Q: A glycine sits where a loop runs into a strand on our target, the transcriptional regulator AbiEi, antitoxin of a type IV toxin–antitoxin system. The binder is a nanobody, and both chains are numbered sequentially.

Target: MIKIDKMKNEFKKHGGVLKTSELNGLGFSSRKINKLMEEGIISRIKHGFYELTDYIPKEEVIIARLFPEAVIFLESAMLNYGYTDRIPPAWQIAVDKNSQKTKYDIEYPLIEPFYLEPKFIDIGIDIIQVDGVEVKIYDRDRTICDVLRYEKKLEEEVFTNAIKRYVEDSKKNVRKLFEYAIIFNIKNKVQTYIRVWL

Starting nanobody: QVQLVESGGALVQPGGSLRLSCAASGFTVSLYIMRWYRQAPGKEREWVAGMPTSPDRNSYEDSVKGRFTISRDDARNTVYLQMNSLKPEDTAVYYCNVNRGRDYWGQGTQVTVSS

Co-folded model of the target and the binder:
Amino acid sequence: MIKIDKMKNEFKKHGGVLKTSELNGLGFSSRKINKLMEEGIISRIKHGFYELTDYIPKEEVIIARLFPEAVIFLESAMLNYGYTDRIPPAWQIAVDKNSQKTKYDIEYPLIEPFYLEPKFIDIGIDIIQVDGVEVKIYDRDRTICDVLRYEKKLEEEVFTNAIKRYVEDSKKNVRKLFEYAIIFNIKNKVQTYIRVWL
Amino acid sequence: QVQLVESGGALVQPGGSLRLSCAASGFTVSLYIMRWYRQAPGKEREWVAGMPTSPDRNSYEDSVKGRFTISRDDARNTVYLQMNSLKPEDTAVYYCNVNRGRDYWGQGTQVTVSS
């Protein structure tokens, strides 16, 4: 039916994830949404969010649609920039330390929230496009500042490889690195681990 | 203290071009997402363009895509909006925005596109 085709097109415009309000805007009542689920056409990801049964959204798309305030962080950001070959067991995301922790209580995808001071969350955010959805990720230079800040959480090999690969990365921005270092009060760590190679 | 000062708004004819400026102080523009919004009389403020910290990742509202370009000058700590092929529906007060724990706005600059 034309209405179902419009719905499927709307899903694809949003990377395969729609909210209840977006389905309502297409003329699907709660009753019709429930019928679509019973017929196996759509599935619930969490309360108020749906996916097509025959299309699996990318995990970072699900995260961005469910948690638009979250920023891809630390090892997950490192993987994006090639600063690690290790795939973290959960998506590491930065969120406001004042957030309700139950907000991030989902079975899939696996996420590991890091609760940051609000004043630090908005610094160094880049945007990548994934299947028509904007996904927030920290830029490469902020990511290395996070590696330095979270040295004790990271395995030594992961930490050392990230620093080495950053130094060799022609796309790095050393001016931004030093500006972040001032803001995060990590100038000593930048001098210790990075400056000698620059 | 974060401050944003917009300038460059003017009266222009349809099809004309204009460059808006947003001079920023109290923070470094290259480290934050910088945005332009606009507000036409009797309408809600609407997002126009965004510049994340990587300049090749700029984004635009559909009706301005291909006509408007956001950019910045890091040495002057200033953000720009280059507006080409202006239309009467682009008439609005244009605002610069940054979020640093909360939204900060400039005073706005008026753009009028009329014959």

What surrounds that glycine?

A: The target's Gly124 lies between Asp122 and Ile123 in the loop and Ile125, Asp126 and Ile127 in the strand. A nearby helix presents Lys176, Glu179 and Tyr180. All structures and binding outcomes here are computed predictions, not measurements. Each variant is compared with the template, the best design so far.

Q: Take Pro52→Trp with Thr53→Phe in the nanobody's CDR2: predicted gain, loss or wash?

A: A large loss. In the template, Pro52 rests against the target's Asp126 and Ile127, while Thr53 hydrogen-bonds to Asp139 and the Ile125 backbone. The variant cannot be placed reliably. Two bulky rings may crowd the strand, but their effects cannot be separated.

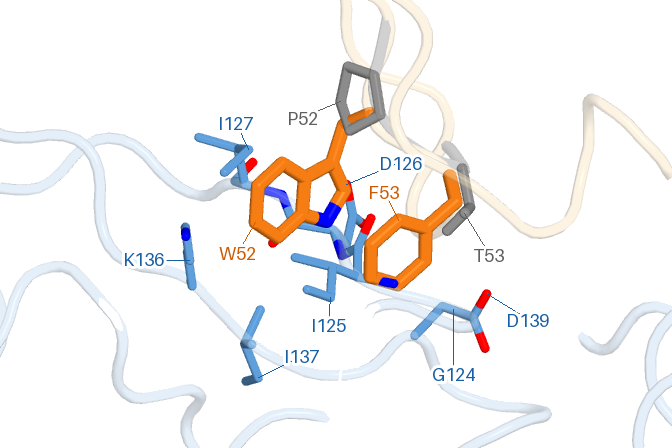
Pro52→Trp and Thr53→Phe laid onto the template's pose near Ile125, Asp126, Ile127 and Asp139, with old side chains gray, new ones orange and target residues blue. Here and below, any dashes link polar atoms that lie close in one sampled model; the text goes by what most predictions agree on, which may be fewer bonds.

Q: Is predicted binding worse or better with Tyr32→Glu in CDR1?

A: Worse. Tyr32 lies against the target's Asp122 and Ile123. The variant's pose is uncertain, but losing the ring and bringing an acid toward Asp122 could both hurt.

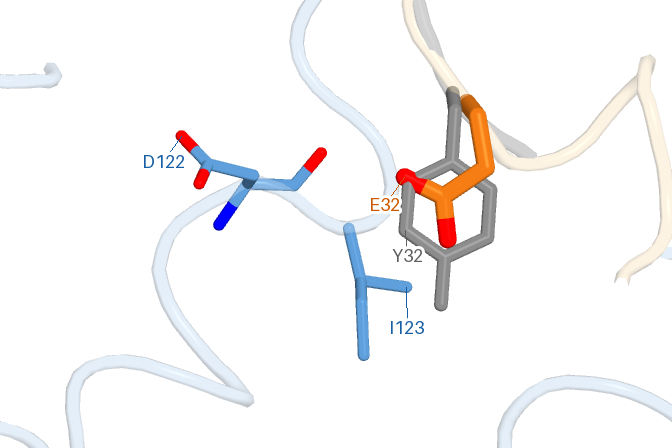
Tyr32→Glu laid onto the template's pose beside Asp122 and Ile123.

Q: Is Pro52→Phe on its own predicted to be favourable?

A: No, strongly unfavourable. Proline's fit against the target's Asp126 and Ile127 gives way to no dependable pose, so contacts cannot explain the loss. This template may rely on proline to shape CDR2.

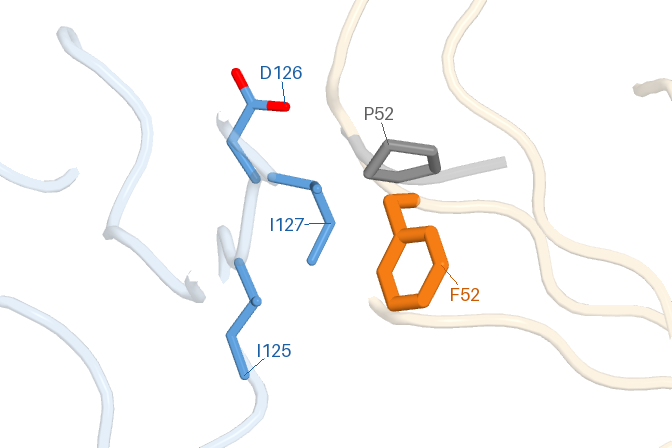
Pro52→Phe near Ile125, Asp126 and Ile127.

Q: What's the verdict on Thr53→Glu?

A: Much weaker predicted binding. No trustworthy pose emerges to compare with threonine's hydrogen bonds. Glutamate is longer, cannot donate a hydrogen bond as a hydroxyl does, and probably repels the target's Asp139.

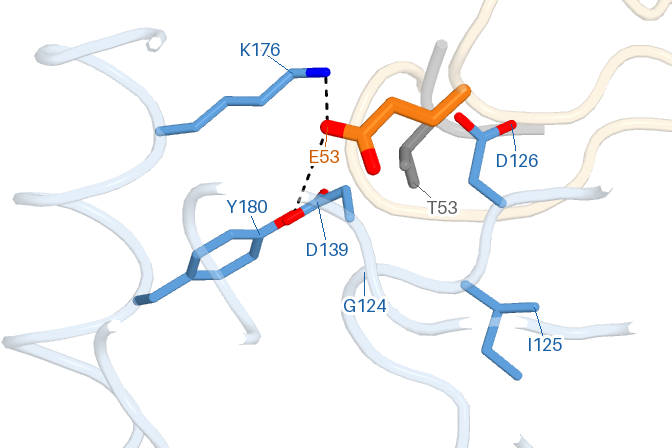
Thr53→Glu near Ile125, Asp126 and Asp139.

Q: Is the variant with Thr28→Lys in CDR1 and Asn99→Lys in CDR3 predicted to be the better binder?

A: Yes, by a wide margin. Thr28 only grazes the target's Glu179, and Asn99 only grazes Asp122. Each lysine reaches its acid, lies against it and forms a salt bridge. Charge pairing plausibly explains the gain, though neither replacement can be credited alone. Both enter the template.

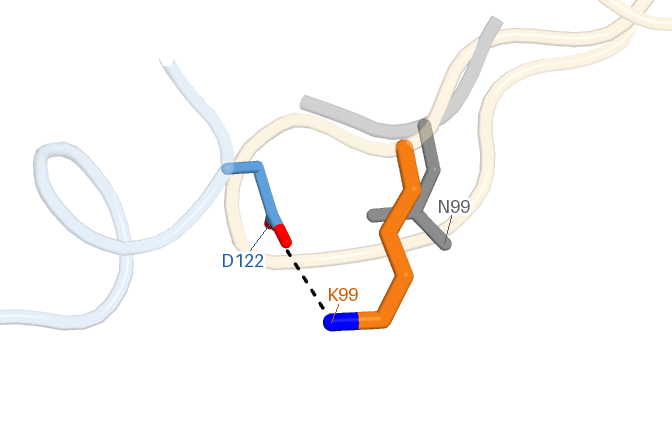
Asn99→Lys beside Asp122.

Q: How does Leu31→Trp in CDR1 with Arg57→Leu in CDR2 compare with the template?

A: It is predicted to bind more weakly. Trp31 keeps leucine's backbone hydrogen bond to the target's Gly124 and its contact with Tyr180, trading Lys176 for Glu179 and Ile183. Leu57 still touches Asp126 but lacks arginine's hydrogen bond to the Ile127 backbone. Thr53 also swaps one bond to Ile125 for bonds to Asp126. Either replacement could be responsible.

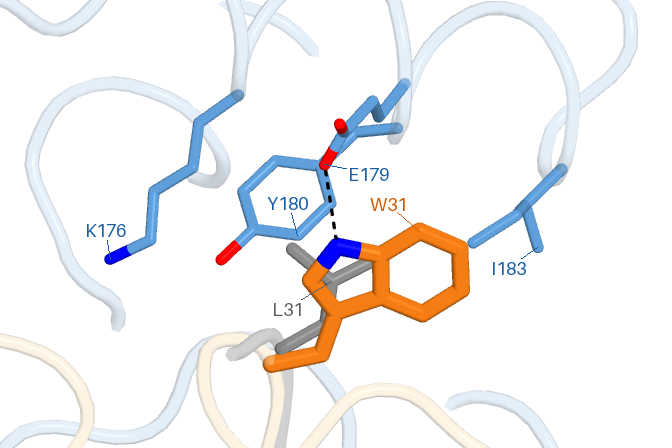
Leu31→Trp beside Lys176, Glu179, Tyr180 and Ile183.

Q: Leu31→Gly: predicted gain, loss or wash?

A: A loss. The backbone bond to the target's Gly124 survives, but the packing on Lys176 and Tyr180 disappears, as does Lys28's salt bridge. Leucine's side chain seems to seat CDR1 against the helix.

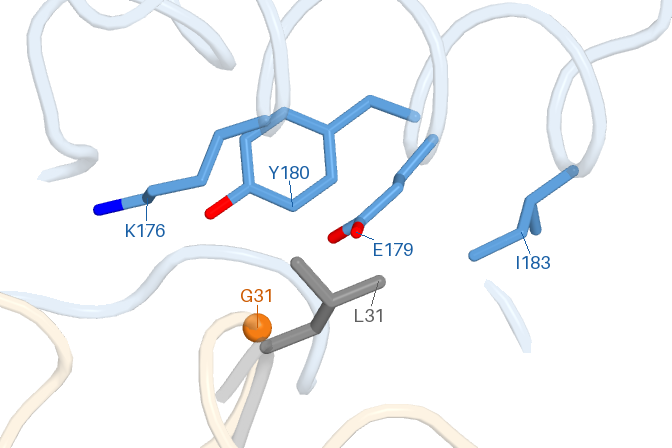
Leu31→Gly near Lys176, Glu179 and Tyr180.

Q: Is predicted binding worse or better with Gly101→Arg in CDR3?

A: Worse. Arginine keeps glycine's backbone bond to the target's Asp122 and adds contact with Pro118 and Lys119, but Lys99 loses its salt bridge to Asp122. A long, positive side chain beside Lys119 may unsettle the loop.

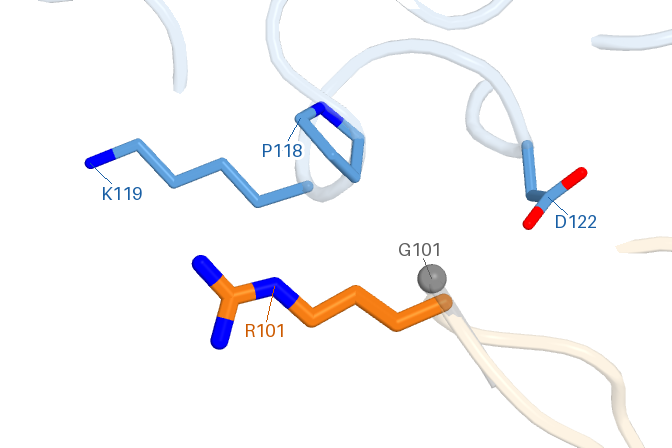
Gly101→Arg beside Pro118, Lys119 and Asp122.

Q: Is Arg57→Asn predicted to be favourable?

A: Yes. Asparagine preserves the hydrogen bond to the target's Ile127 backbone and bonds to Asp126, which arginine only leans on. The nanobody's Ser54 loses its own bond to Asp126, while Ile33 gains contact with Ile127. A short amide seems to suit this strand, and Asn57 joins the template.

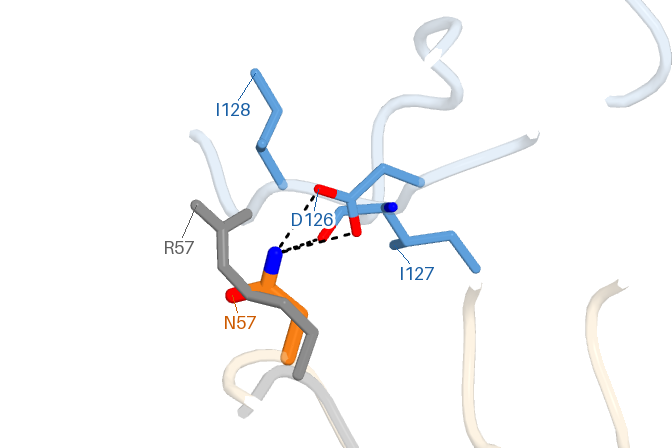
Arg57→Asn beside Asp126 and Ile127.

Q: What's the verdict on Pro52→Phe in this template?

A: Neutral, with predicted binding about unchanged. The ring keeps proline's contacts with the target's Asp126 and Ile127 and adds Ile125. Ser54 regains its bond to Asp126, but Ile33 leaves Ile127 and Thr53 loses one bond to Ile125. The same replacement is very costly in the starting design, so the added contacts elsewhere may make this template more forgiving. Pro52 stays.

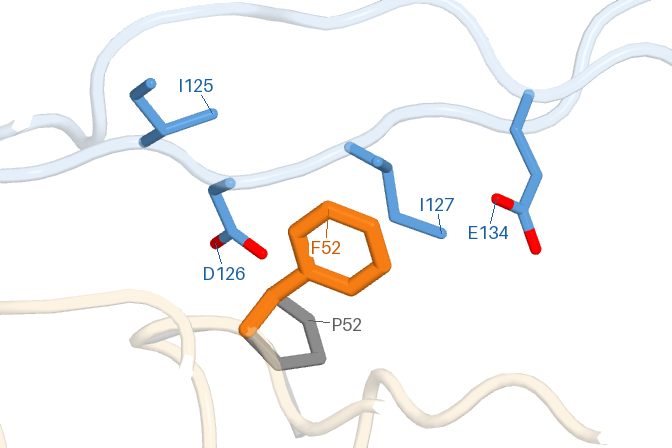
Pro52→Phe against Ile125, Asp126 and Ile127.

Q: Is the Lys28→Arg variant predicted to be the better binder?

A: No, comparable. Arginine hardly reaches the target's Glu179, so the salt bridge goes, while Thr53 gains packing on Ile125. That bridge may be dispensable, or a nearby positive charge may suffice. Lys28 stays.

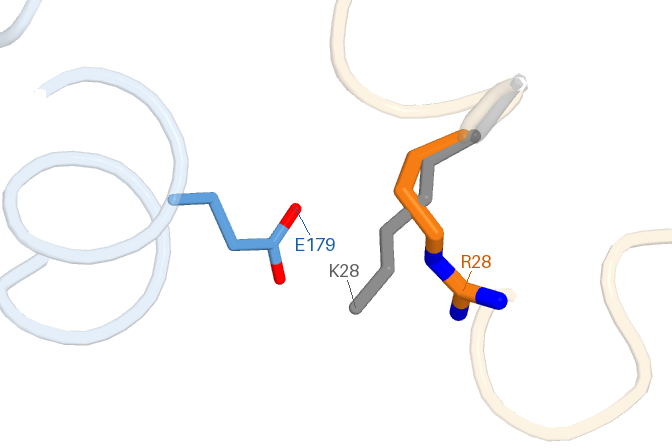
Lys28→Arg near Glu179.

Q: How does Ser54→Asn in CDR2 compare with the template?

A: It is predicted to bind more tightly. Serine only brushes the target's Asp126, whereas asparagine lies against it and forms a hydrogen bond. The extra reach probably lets the amide meet the carboxylate. Asn54 is carried forward.

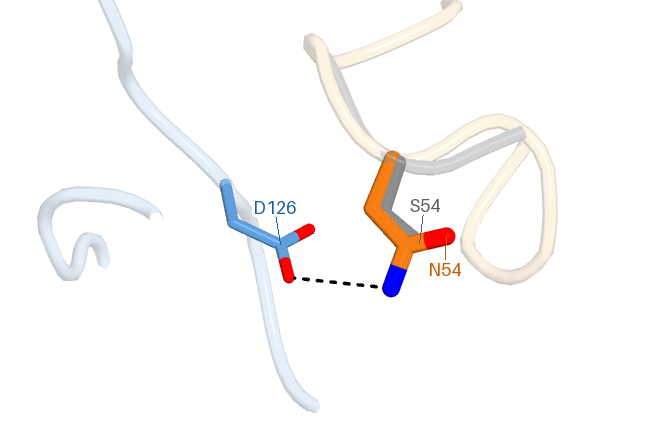
Ser54→Asn beside Asp126.

Q: Gly101→Asn: predicted gain, loss or wash?

A: A wash. The backbone bond to the target's Asp122 remains, and the side chain adds no contact. There appears to be room for a modest, uncharged residue. Gly101 stays.

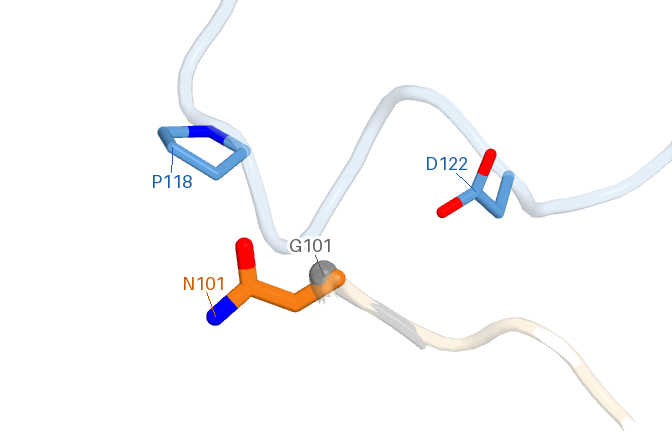
Gly101→Asn near Pro118 and Asp122.

Q: Is predicted binding worse or better with Leu31→Thr?

A: Worse. Threonine keeps the backbone bond to the target's Gly124 and touches Glu179 and Tyr180, but loses leucine's contact with Lys176. Lys28's salt bridge also breaks. Like glycine, threonine probably fills too little of the space against the helix.

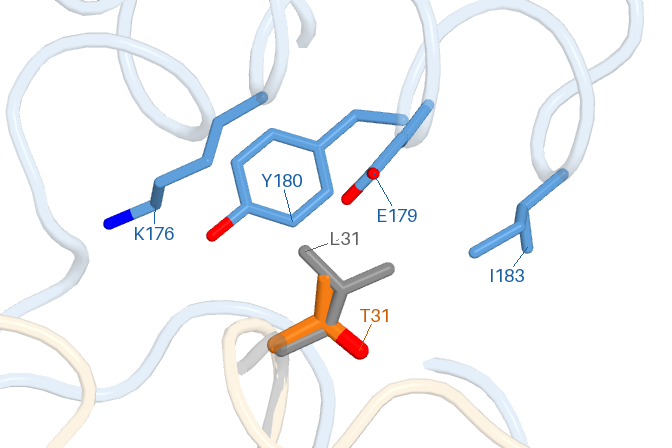
Leu31→Thr beside Lys176, Glu179 and Tyr180.

Q: Is Ser59→Lys in CDR2 with Lys99→Val predicted to be favourable?

A: No, unfavourable. Ser59 hydrogen-bonds to the target's Glu134, whereas Lys59 only skims it and Gln129, despite the opposite charges. Val99 cannot form a salt bridge and scarcely meets Asp122. With two polar links gone together, neither can take sole blame.

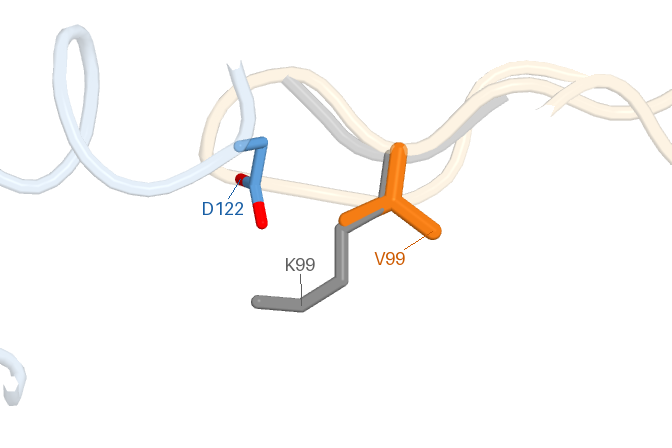
Lys99→Val near Asp122.

Q: What's the verdict on Thr53→Leu?

A: Much weaker predicted binding. Leucine touches the target's Gly124, Ile125 and Asp139, but all of threonine's hydrogen bonds vanish, even the one between backbones. Asn54 also shifts to a backbone bond with Asp126. Together with the glutamate result, this suggests a need for a small hydrogen-bond donor at position 53.

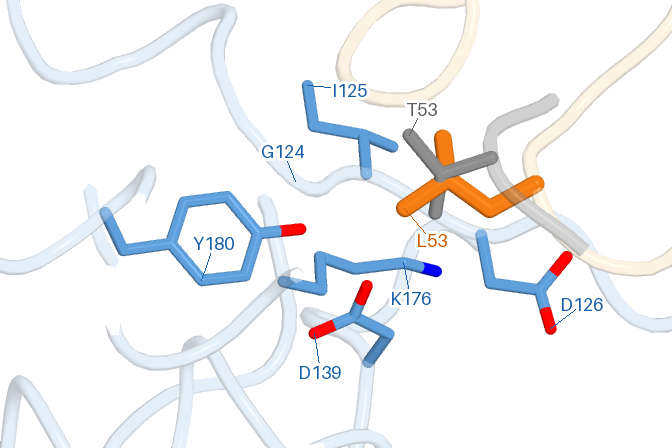
Thr53→Leu beside Gly124, Ile125 and Asp139.

Q: Is the variant with Asn54→Tyr and Gly101→Arg predicted to be the better binder?

A: No, far worse. Tyr54 leaves the target's Asp126 to lie against Asp139 and Lys176 and hydrogen-bond to Asp141. Arg101 again meets Pro118 and Lys119, and Lys99 again loses its salt bridge. The new contacts apparently do not repay those lost.

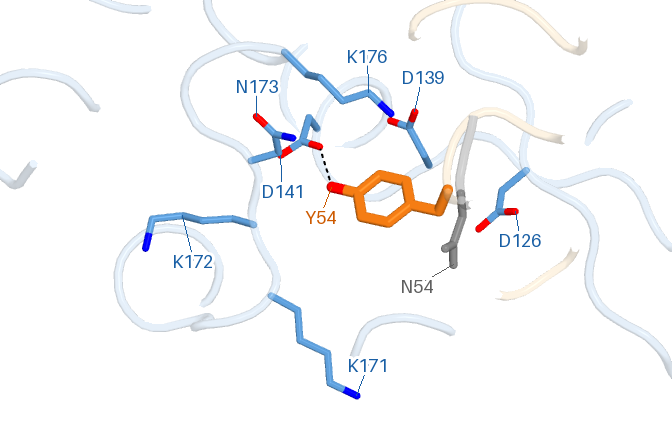
Asn54→Tyr among Asp126, Asp139, Asp141 and Lys176.

Q: How does Asn54→Tyr alone compare with the template?

A: It is predicted to bind more weakly, though the loss is smaller than with Arg101 present. Tyrosine packs on the target's Asp139 and Lys176 and bonds to Asp141 and the Asn173 backbone, but abandons Asp126. Asparagine's hold on the strand seems worth more than these contacts.

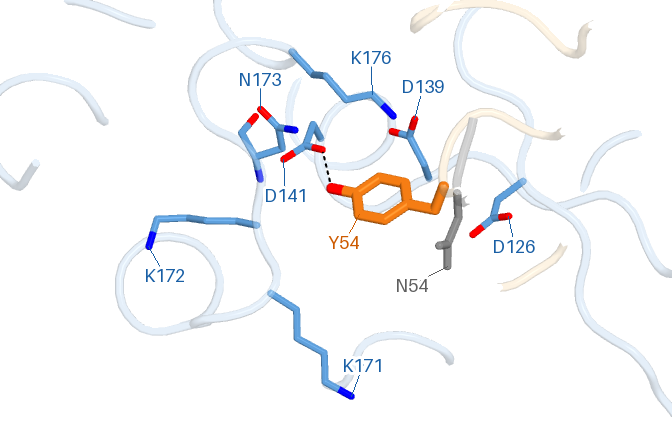
Asn54→Tyr near Asp126, Asp139, Asp141, Asn173 and Lys176.

Q: Which design comes out best overall?

A: The one carrying Thr28→Lys, Ser54→Asn, Arg57→Asn and Asn99→Lys. It is predicted to bind far better than the starting nanobody, with a confidently modelled interface.

Final nanobody: QVQLVESGGALVQPGGSLRLSCAASGFKVSLYIMRWYRQAPGKEREWVAGMPTNPDNNSYEDSVKGRFTISRDDARNTVYLQMNSLKPEDTAVYYCNVKRGRDYWGQGTQVTVSS

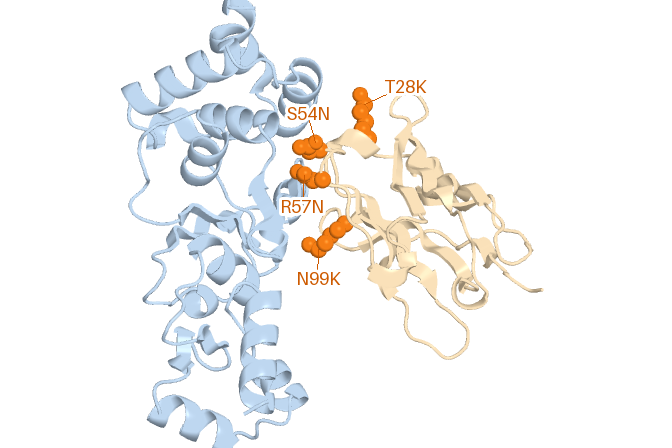
The final complex, with the target pale blue, the nanobody pale orange and side chains that differ from the start as orange spheres.

Q: What does this target want from a binder?

A: The predictions favour compact, polar CDR2 side chains along the target's strand. Thr53 bonds to Ile125 and Asp139, Asn54 and Asn57 share Asp126, and Asn57 also holds the Ile127 backbone. Pro52 and Ile33 supply nonpolar packing, and Ser59 reaches Glu134.

In CDR1, they favour leucine at 31, with its backbone bonded to the target's Gly124 and its side chain against the helix, and Tyr32 over Asp122 and Ile123. Lysines at 28 and 99, facing the target's Glu179 and Asp122, help as a pair, and arginine serves about as well at 28. Position 101 bonds through its backbone and accepts glycine or asparagine.

They disfavour leucine or glutamate at 53, glutamate at 32, small residues at 31, tyrosine at 54 and arginine at 101. Phenylalanine at 52 is neutral at best. Extra contacts tend not to pay when they displace hydrogen bonds to the strand or the salt bridge to Asp122.